Antibody mutations at a helix and strand site on Pcc1

A histidine, able both to pack against a ring and to form hydrogen bonds, sat where a helix met the neighbouring strands at this site. The target was transcription factor Pcc1 from a Desulfurococcaceae archaeon, and the binder was an antibody Fv. All structures and outcomes here were computed, and no affinity was measured.

Target sequence: MRLGITYRVRADSSVLNALHRALVPEILSLPSTCTGEVSTTQSDLVILVECSSLSKLRAVNNNLIGLVILLLRIVGELSNDRDST

Starting design: VH: DVQLQESGPSLVKPSQTLSLTCSVTGDSENSPVWSWIRKFPGNRLEYMGFVLYDGSAEYNPSLKSRISITRDTSKNQYYLDLNSVTTEDTATYYCANRQGLYWGQGTLVTVSA VL: DIVLTQSPATLSVTPGNSVSLSCRASQSVLEALHWYQQKSHESPRLLIKYVSTLESGIPSRFSGSGSGTDFTLSINSVETEDFGMYFCQQSFDIIKTFGGGTKLEIK

Predicted structure:
Amino acid sequence: MRLGITYRVRADSSVLNALHRALVPEILSLPSTCTGEVSTTQSDLVILVECSSLSKLRAVNNNLIGLVILLLRIVGELSNDRDST
Amino acid sequence: DVQLQESGPSLVKPSQTLSLTCSVTGDSENSPVWSWIRKFPGNRLEYMGFVLYDGSAEYNPSLKSRISITRDTSKNQYYLDLNSVTTEDTATYYCANRQGLYWGQGTLVTVSA
Amino acid sequence: DIVLTQSPATLSVTPGNSVSLSCRASQSVLEALHWYQQKSHESPRLLIKYVSTLESGIPSRFSGSGSGTDFTLSINSVETEDFGMYFCQQSFDIIKTFGGGTKLEIK
Repeated sequence: MRLGITYRVRADSSVLNALHRALVPEILSLPSTCTGEVSTTQSDLVILVECSSLSKLRAVNNNLIGLVILLLRIVGELSNDRDST
Repeated sequence: DVQLQESGPSLVKPSQTLSLTCSVTGDSENSPVWSWIRKFPGNRLEYMGFVLYDGSAEYNPSLKSRISITRDTSKNQYYLDLNSVTTEDTATYYCANRQGLYWGQGTLVTVSA
Repeated sequence: DIVLTQSPATLSVTPGNSVSLSCRASQSVLEALHWYQQKSHESPRLLIKYVSTLESGIPSRFSGSGSGTDFTLSINSVETEDFGMYFCQQSFDIIKTFGGGTKLEIK
């Protein structure tokens, strides 16, 4: 049974580029029963992940989404600092 | 093993719709996302678009008004429809998984009167 | 759209010598740049993903480097089986594009 998740992340291009760069090592290190890809559109980053089992998909997904959330927080804090003064 | 086979007409008249089928057999655990790519005379490759496992698709903007890529999950088949063809659509058409690991052998489609 | 320009268009080499093939992108593709080989009457074959990661079964004489807009495929000690077309392909954009190709031929 093949299971997949697709994410779309909308942000400024600099944020999307940072996410893209951070996610590539995770994509390259996926287990052989999983595949993944990161791409961008005009204003979205698209993350595709598929695995042969739910347990593997959950593990990969937890790692990827944790990285996405962390980076979004870091960029949000930097943008607020620049705007505030 | 994953095997991809393109099928459809080898000759299509201008203004008609080009319709191709990609049949996937064997071990397909590695990709549910399938793409269509074409190679023009002169060796230029063009990525036409892809379809996800949920039936959603993304298309090359240059083809967006003329292209449809669909799938039938029960048959493990993926379809390309290209409307209103001209002689400039003459090419070898490939199906491939999104990652580019598995490709069909390609089918030459000639568009001529 | 992202245009990939490959040079040279044709590269003649004596087997045993080393070569480098160039791919330049019209805008940054970060490291989302891949290399394919296509021999006559065959389908494309993925050689290298994400600039420098060799696909399984690809000989170690192939290597890749670069980032952003400038990328290189290198073949150390070309063998007769290596002759054919080489394409770069970007996946930074969800709609991928290919370079125009470099023909590697025997000198």

Binder residues carry H: for the heavy chain or L: for the light chain, and are numbered sequentially along each. Residues without a prefix, such as that histidine, H20, belong to the target. The starting design served as the first running best.

Step 1 made H:R98G in CDR-H3, predicted to be a weaker binder than the running best. The arginine had lain against the strand residue E37 and formed a salt bridge with it. Glycine hardly reached E37, and a second salt bridge, from H:E58 to R8, also disappeared. Losing these charge pairs probably explained the drop.

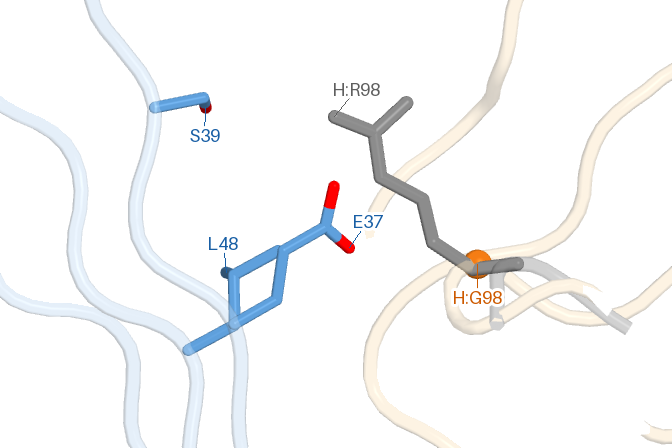
H:R98G beside E37, S39 and L48, with the old side chain gray, the new one orange and target residues blue. Only one of the repeated predictions is pictured each time, with dashes for its possible hydrogen bonds; a bond that most other predictions lack is treated as absent in the text.

Step 2 made H:P32N in CDR-H1, and the modeled complex suggested tighter binding. Proline had rested against E50, whereas asparagine used its backbone to hydrogen-bond with R2. Nearby, H:E29 gained contact with S32 and T33, and H:S31 bonded to the S32 backbone. Removing proline frees a backbone amide and relaxes a loop, which may have helped this one settle. The variant became the running best.

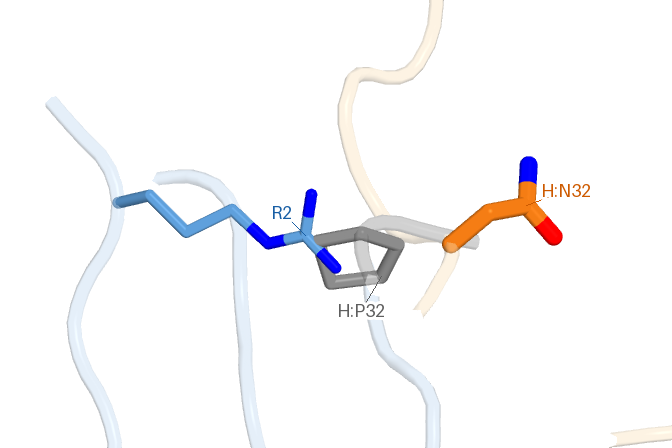
H:P32N near R2, with the old binder laid onto the new pose.

Step 3 made H:N32R, which one would expect to bind more weakly than the running best. Arginine touched R2 and E50 and made hydrogen bonds with both, but it brought its positive charge close to that of R2. Repulsion plausibly outweighed the added contacts, and asparagine stayed.

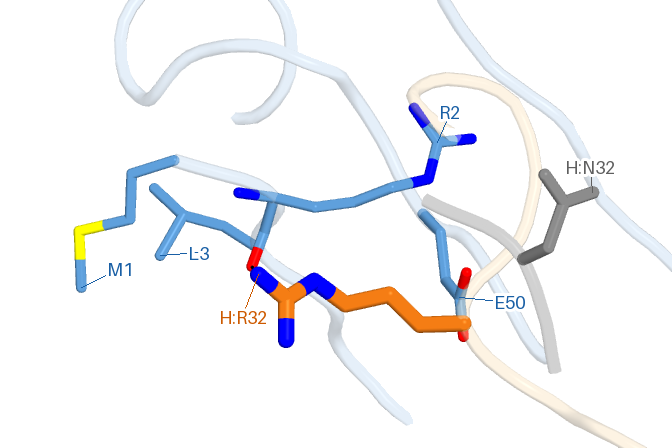
H:N32R among M1, R2, L3 and E50, with the old binder laid onto the new pose.

Step 4 made H:Y53L in CDR-H2, a variant predicted to lose affinity. Tyrosine had lain against R2 and E50, with a hydrogen bond to the latter. Leucine touched R2 and L3 but gave up E50, and H:Q99 lost a hydrogen bond to T35. This charged patch seemed to suit a long, partly polar aromatic better than a shorter aliphatic group.

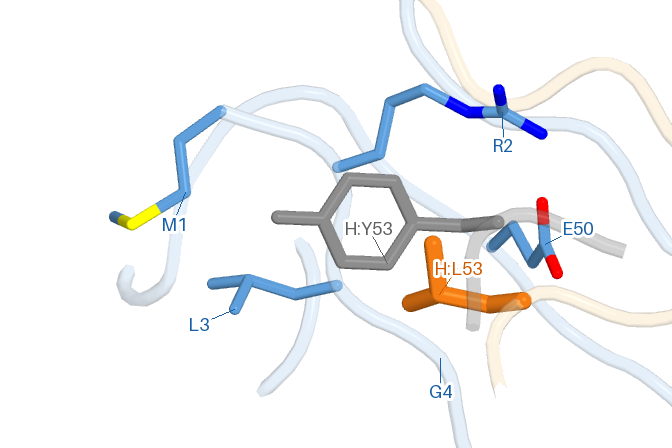
H:Y53L with M1, R2, L3, G4 and E50.

Step 5 made L:L30I in CDR-L1, and its affinity was estimated to be lower than that of the running best. Leucine had sat against N17 and H20 on the helix. Isoleucine kept both and added R21, so the local contacts did not explain the loss. Branching next to the backbone may have fitted less comfortably.

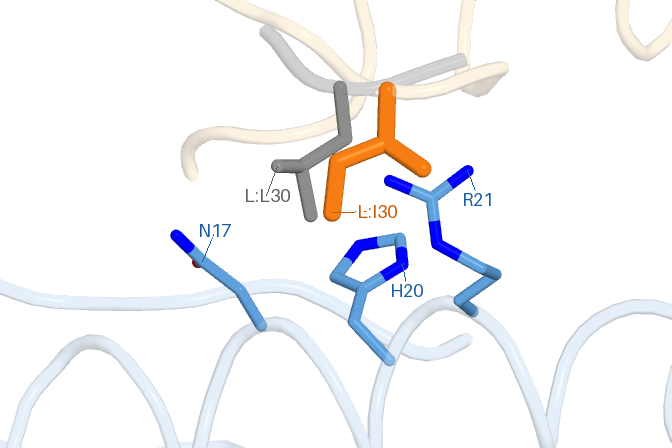
L:L30I facing N17, H20 and R21.

Step 6 made L:Y50S in CDR-L2, which made the predicted interaction much weaker. The tyrosine ring had covered V24 and L28, a hydrophobic patch further along the helix. Serine only grazed L28, and the binder shifted its pose. A small polar side chain apparently could not replace that broad nonpolar surface.

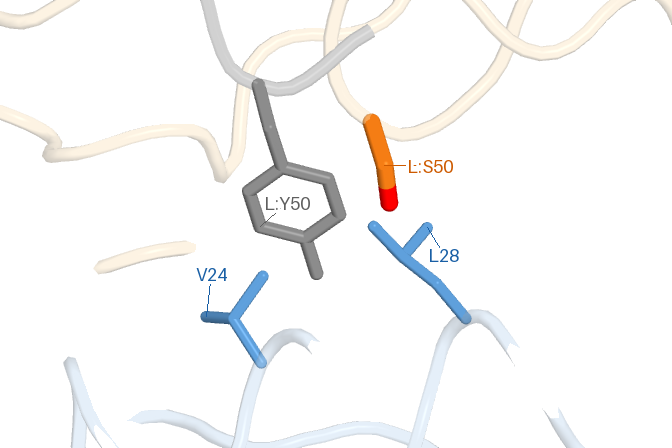
L:Y50S opposite V24 and L28.

Step 7 made L:K49R+L:F92Y+L:D93G+L:I94L, predicted to bind about as well as the running best. In the framework, L:R49 largely gave up the lysine's contact with L28. In CDR-L3, L:Y92 kept the contacts with H20 and T40 and added a hydrogen bond to N17, while L:G93 stayed as peripheral as the aspartate had been. L:L94 spread over S39, T41 and V46 but lost the backbone hydrogen bond to T40. Gains and losses may have cancelled, though no single effect could be separated, and none of the four was kept.

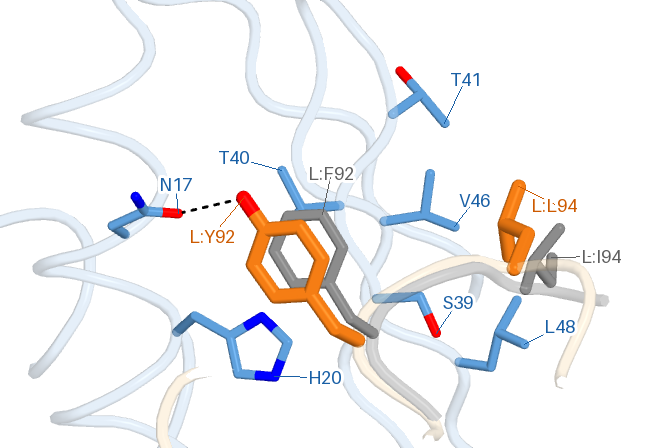
L:F92Y and L:I94L with N17, H20, S39, T40, T41, V46 and L48.

Step 8 made H:R98Y, and the modeled complex suggested far looser binding. Tyrosine lay against E37 and L48 and hydrogen-bonded to S39, but the salt bridge was gone and the pose moved. Since both glycine and a large neutral ring had fared worse here, the positive charge seemed to matter more than filling the space.

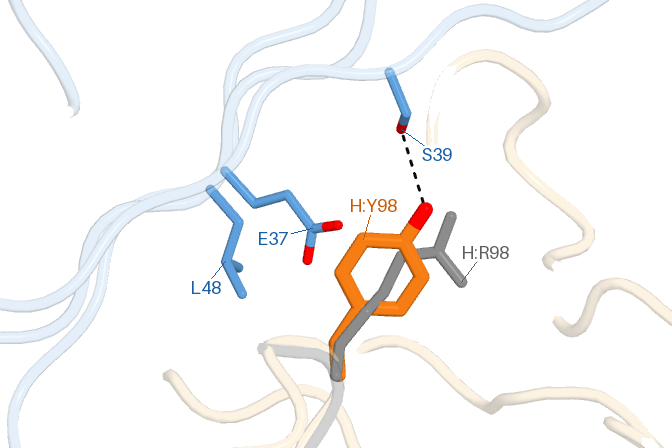
H:R98Y beside E37, S39 and L48, with the old binder laid onto the new pose.

Step 9 made L:I94V, which one would expect to bind more weakly than the running best. Valine preserved the backbone hydrogen bond to T40 and the contact with T41, and it also touched V46. The contacts offered no clear reason for the loss, although valine has one carbon fewer to bury.

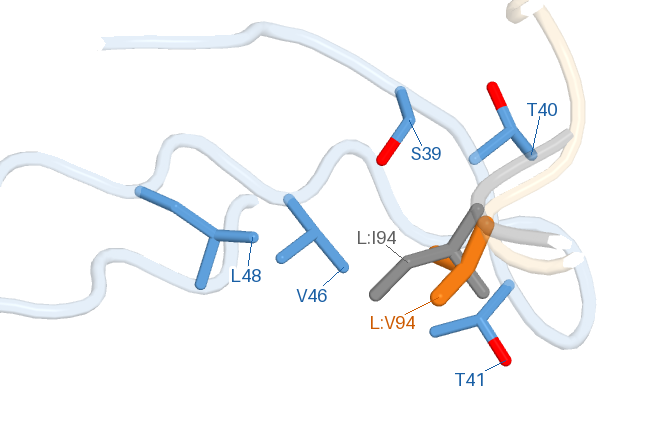
L:I94V near S39, T40, T41, V46 and L48.

Step 10 made L:L30N, a variant predicted to gain affinity. Where leucine had simply leaned on N17 and H20, asparagine hydrogen-bonded to H20 and R21 and lay against R21. Taken with the isoleucine result, this suggested that the polar stretch of the helix preferred a hydrogen-bonding partner. The variant became the running best despite losing the CDR-H1 contacts with S32 and T33. Their loss in several earlier steps was therefore unlikely to be the whole explanation for those outcomes.

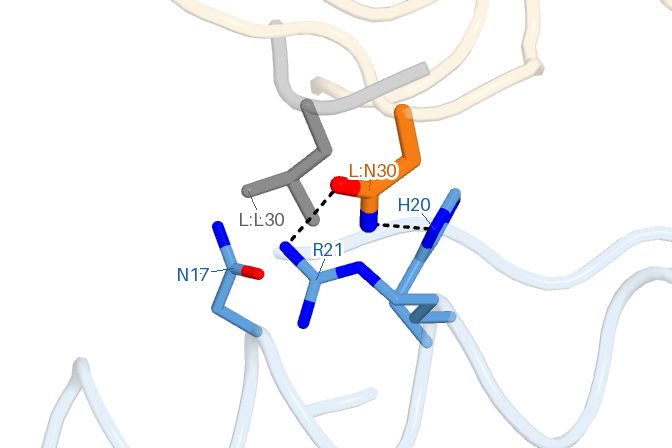
L:L30N facing N17, H20 and R21.

Step 11 made H:S31N in CDR-H1, with affinity estimated to be close to that of the running best. Serine and asparagine each only brushed R2 and E50, so the swap had little to alter. It was not kept.

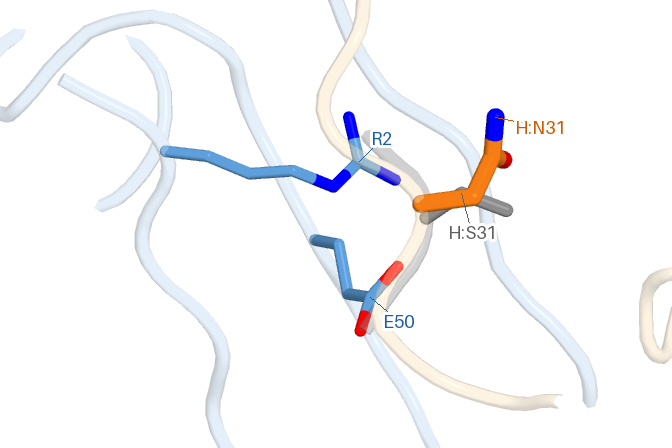
H:S31N near R2 and E50.

Step 12 made L:S91G in CDR-L3, which left the predicted interaction neither stronger nor weaker. Serine had been in marginal contact with H20, E37, V38 and S39, and glycine remained just within reach of the last two. H:Y53 gained a hydrogen bond to T6 without evident benefit. The serine side chain appeared to contribute little, and the running best stood.

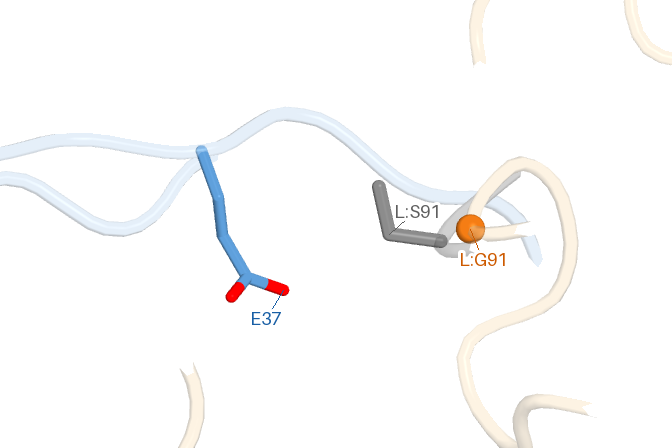
L:S91G near E37.

Step 13 made H:S31T, predicted to be about as effective a binder as the running best. Threonine, too, only skirted R2 and E50. Elsewhere H:Y53 bonded to T6, while L:N30 lost its packing against R21. The position seemed indifferent among these small polar residues, and serine stayed.

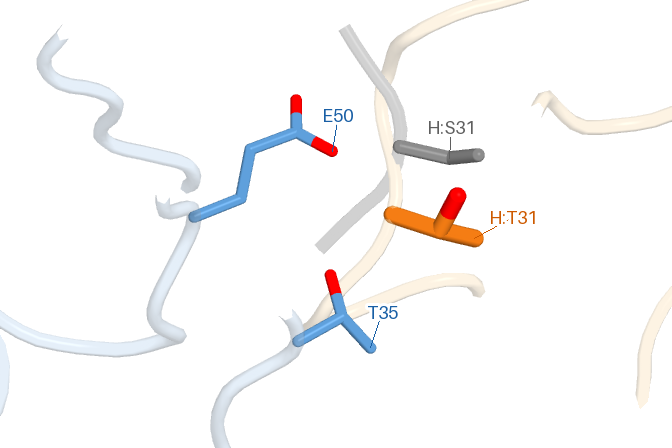
H:S31T with T35 and E50.

Step 14 made H:N30G+H:V33I+L:V29I+L:T53V, and the modeled complex suggested tighter binding. In CDR-H1, H:I33 pressed against E50, which valine had scarcely reached, while H:G30 remained at the margin near R2 and T35. L:I29 in CDR-L1 and L:V53 in CDR-L2 only brushed H20 and L28, respectively, like the residues they replaced. The longer reach of H:I33 was the clearest change, but loop shape could also have mattered, and no mutation was tested alone. All four were carried into the running best.

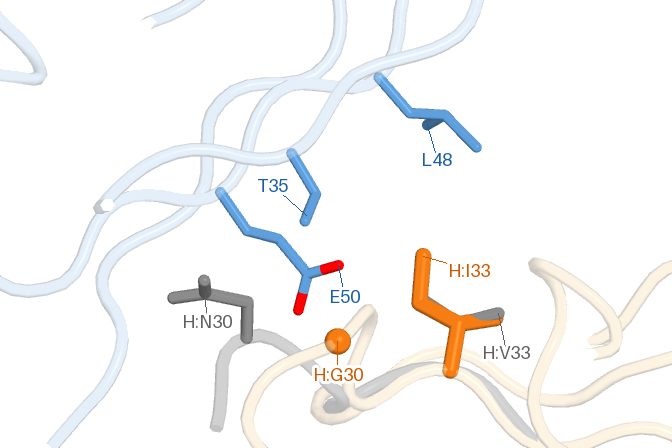
H:N30G and H:V33I near T35, L48 and E50, with the old binder laid onto the new pose.

Step 15 made L:F92H, which one would expect to bind more weakly than the running best. Histidine kept the phenylalanine's contacts with H20 and T40, including the backbone bonding, and added hydrogen bonds to N17 and T40. Those additions may not have repaid the cost of stripping water from a smaller, more polar ring. Phenylalanine stayed.

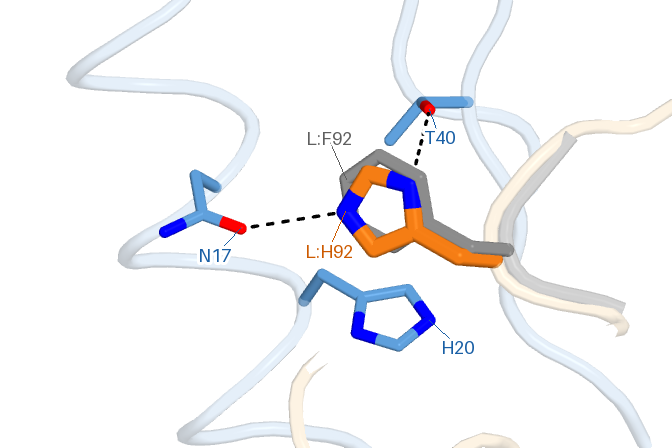
L:F92H among N17, H20 and T40.

Step 16 made L:Y50G, a variant predicted to lose much of its affinity. Glycine abandoned V24 and L28 and kept no consistent contact with the target. A salt bridge regained between L:K96 and E37 did not compensate. As with serine, uncovering the hydrophobic patch was the likely cause.

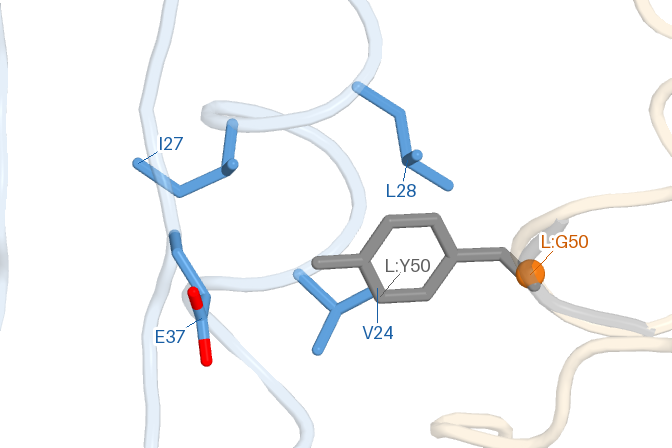
L:Y50G with V24, I27, L28 and E37.

The best design overall came from step 14 and carried H:N30G+H:P32N+H:V33I+L:V29I+L:L30N+L:T53V. It was predicted to bind far better than the starting design, and its interface was modeled with confidence.

Final design: VH: DVQLQESGPSLVKPSQTLSLTCSVTGDSEGSNIWSWIRKFPGNRLEYMGFVLYDGSAEYNPSLKSRISITRDTSKNQYYLDLNSVTTEDTATYYCANRQGLYWGQGTLVTVSA VL: DIVLTQSPATLSVTPGNSVSLSCRASQSINEALHWYQQKSHESPRLLIKYVSVLESGIPSRFSGSGSGTDFTLSINSVETEDFGMYFCQQSFDIIKTFGGGTKLEIK

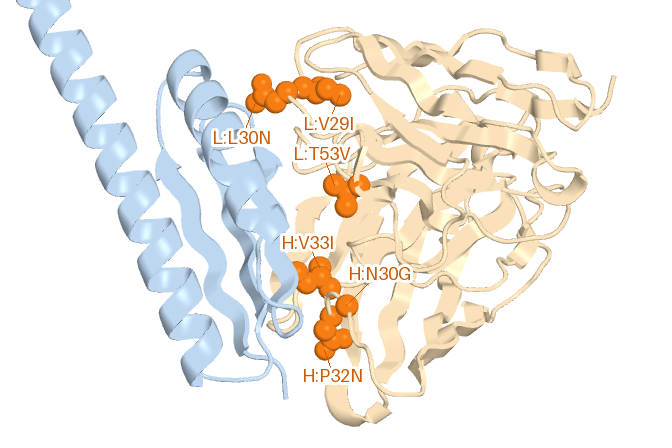
The whole final complex, with the target pale blue, the binder pale orange and side chains that differ from the start as orange spheres.

On this target, the predictions favored a large aromatic at L:50 to cover V24 and L28, and a positive charge at H:98 to pair with E37. Replacing these two produced the largest losses. At the polar stretch of the helix they favored asparagine at L:30, bonding to H20, R21 and the N17 backbone. They also favored phenylalanine at L:92 and isoleucine at L:94, both pairing with the T40 backbone, while tyrosine and leucine there were tolerated within one combined variant.

Around R2 and E50, the predictions favored tyrosine at H:53 and asparagine at H:32. In the final model the tyrosine bonded to the G4 backbone, and E50 was held by H:S31, the H:N32 backbone and H:I33, whose benefit was seen only in combination. H:E58 supplied a salt bridge to R8 but was never varied. H:31 and L:91 accepted the small replacements tried. The changes to avoid, by these predictions, were a small residue at L:50, a neutral one at H:98, proline or arginine at H:32, leucine at H:53, an aliphatic side chain at L:30, histidine at L:92 and valine at L:94. Extra contacts alone were a poor guide, since several variants gained them and were still predicted to bind more weakly.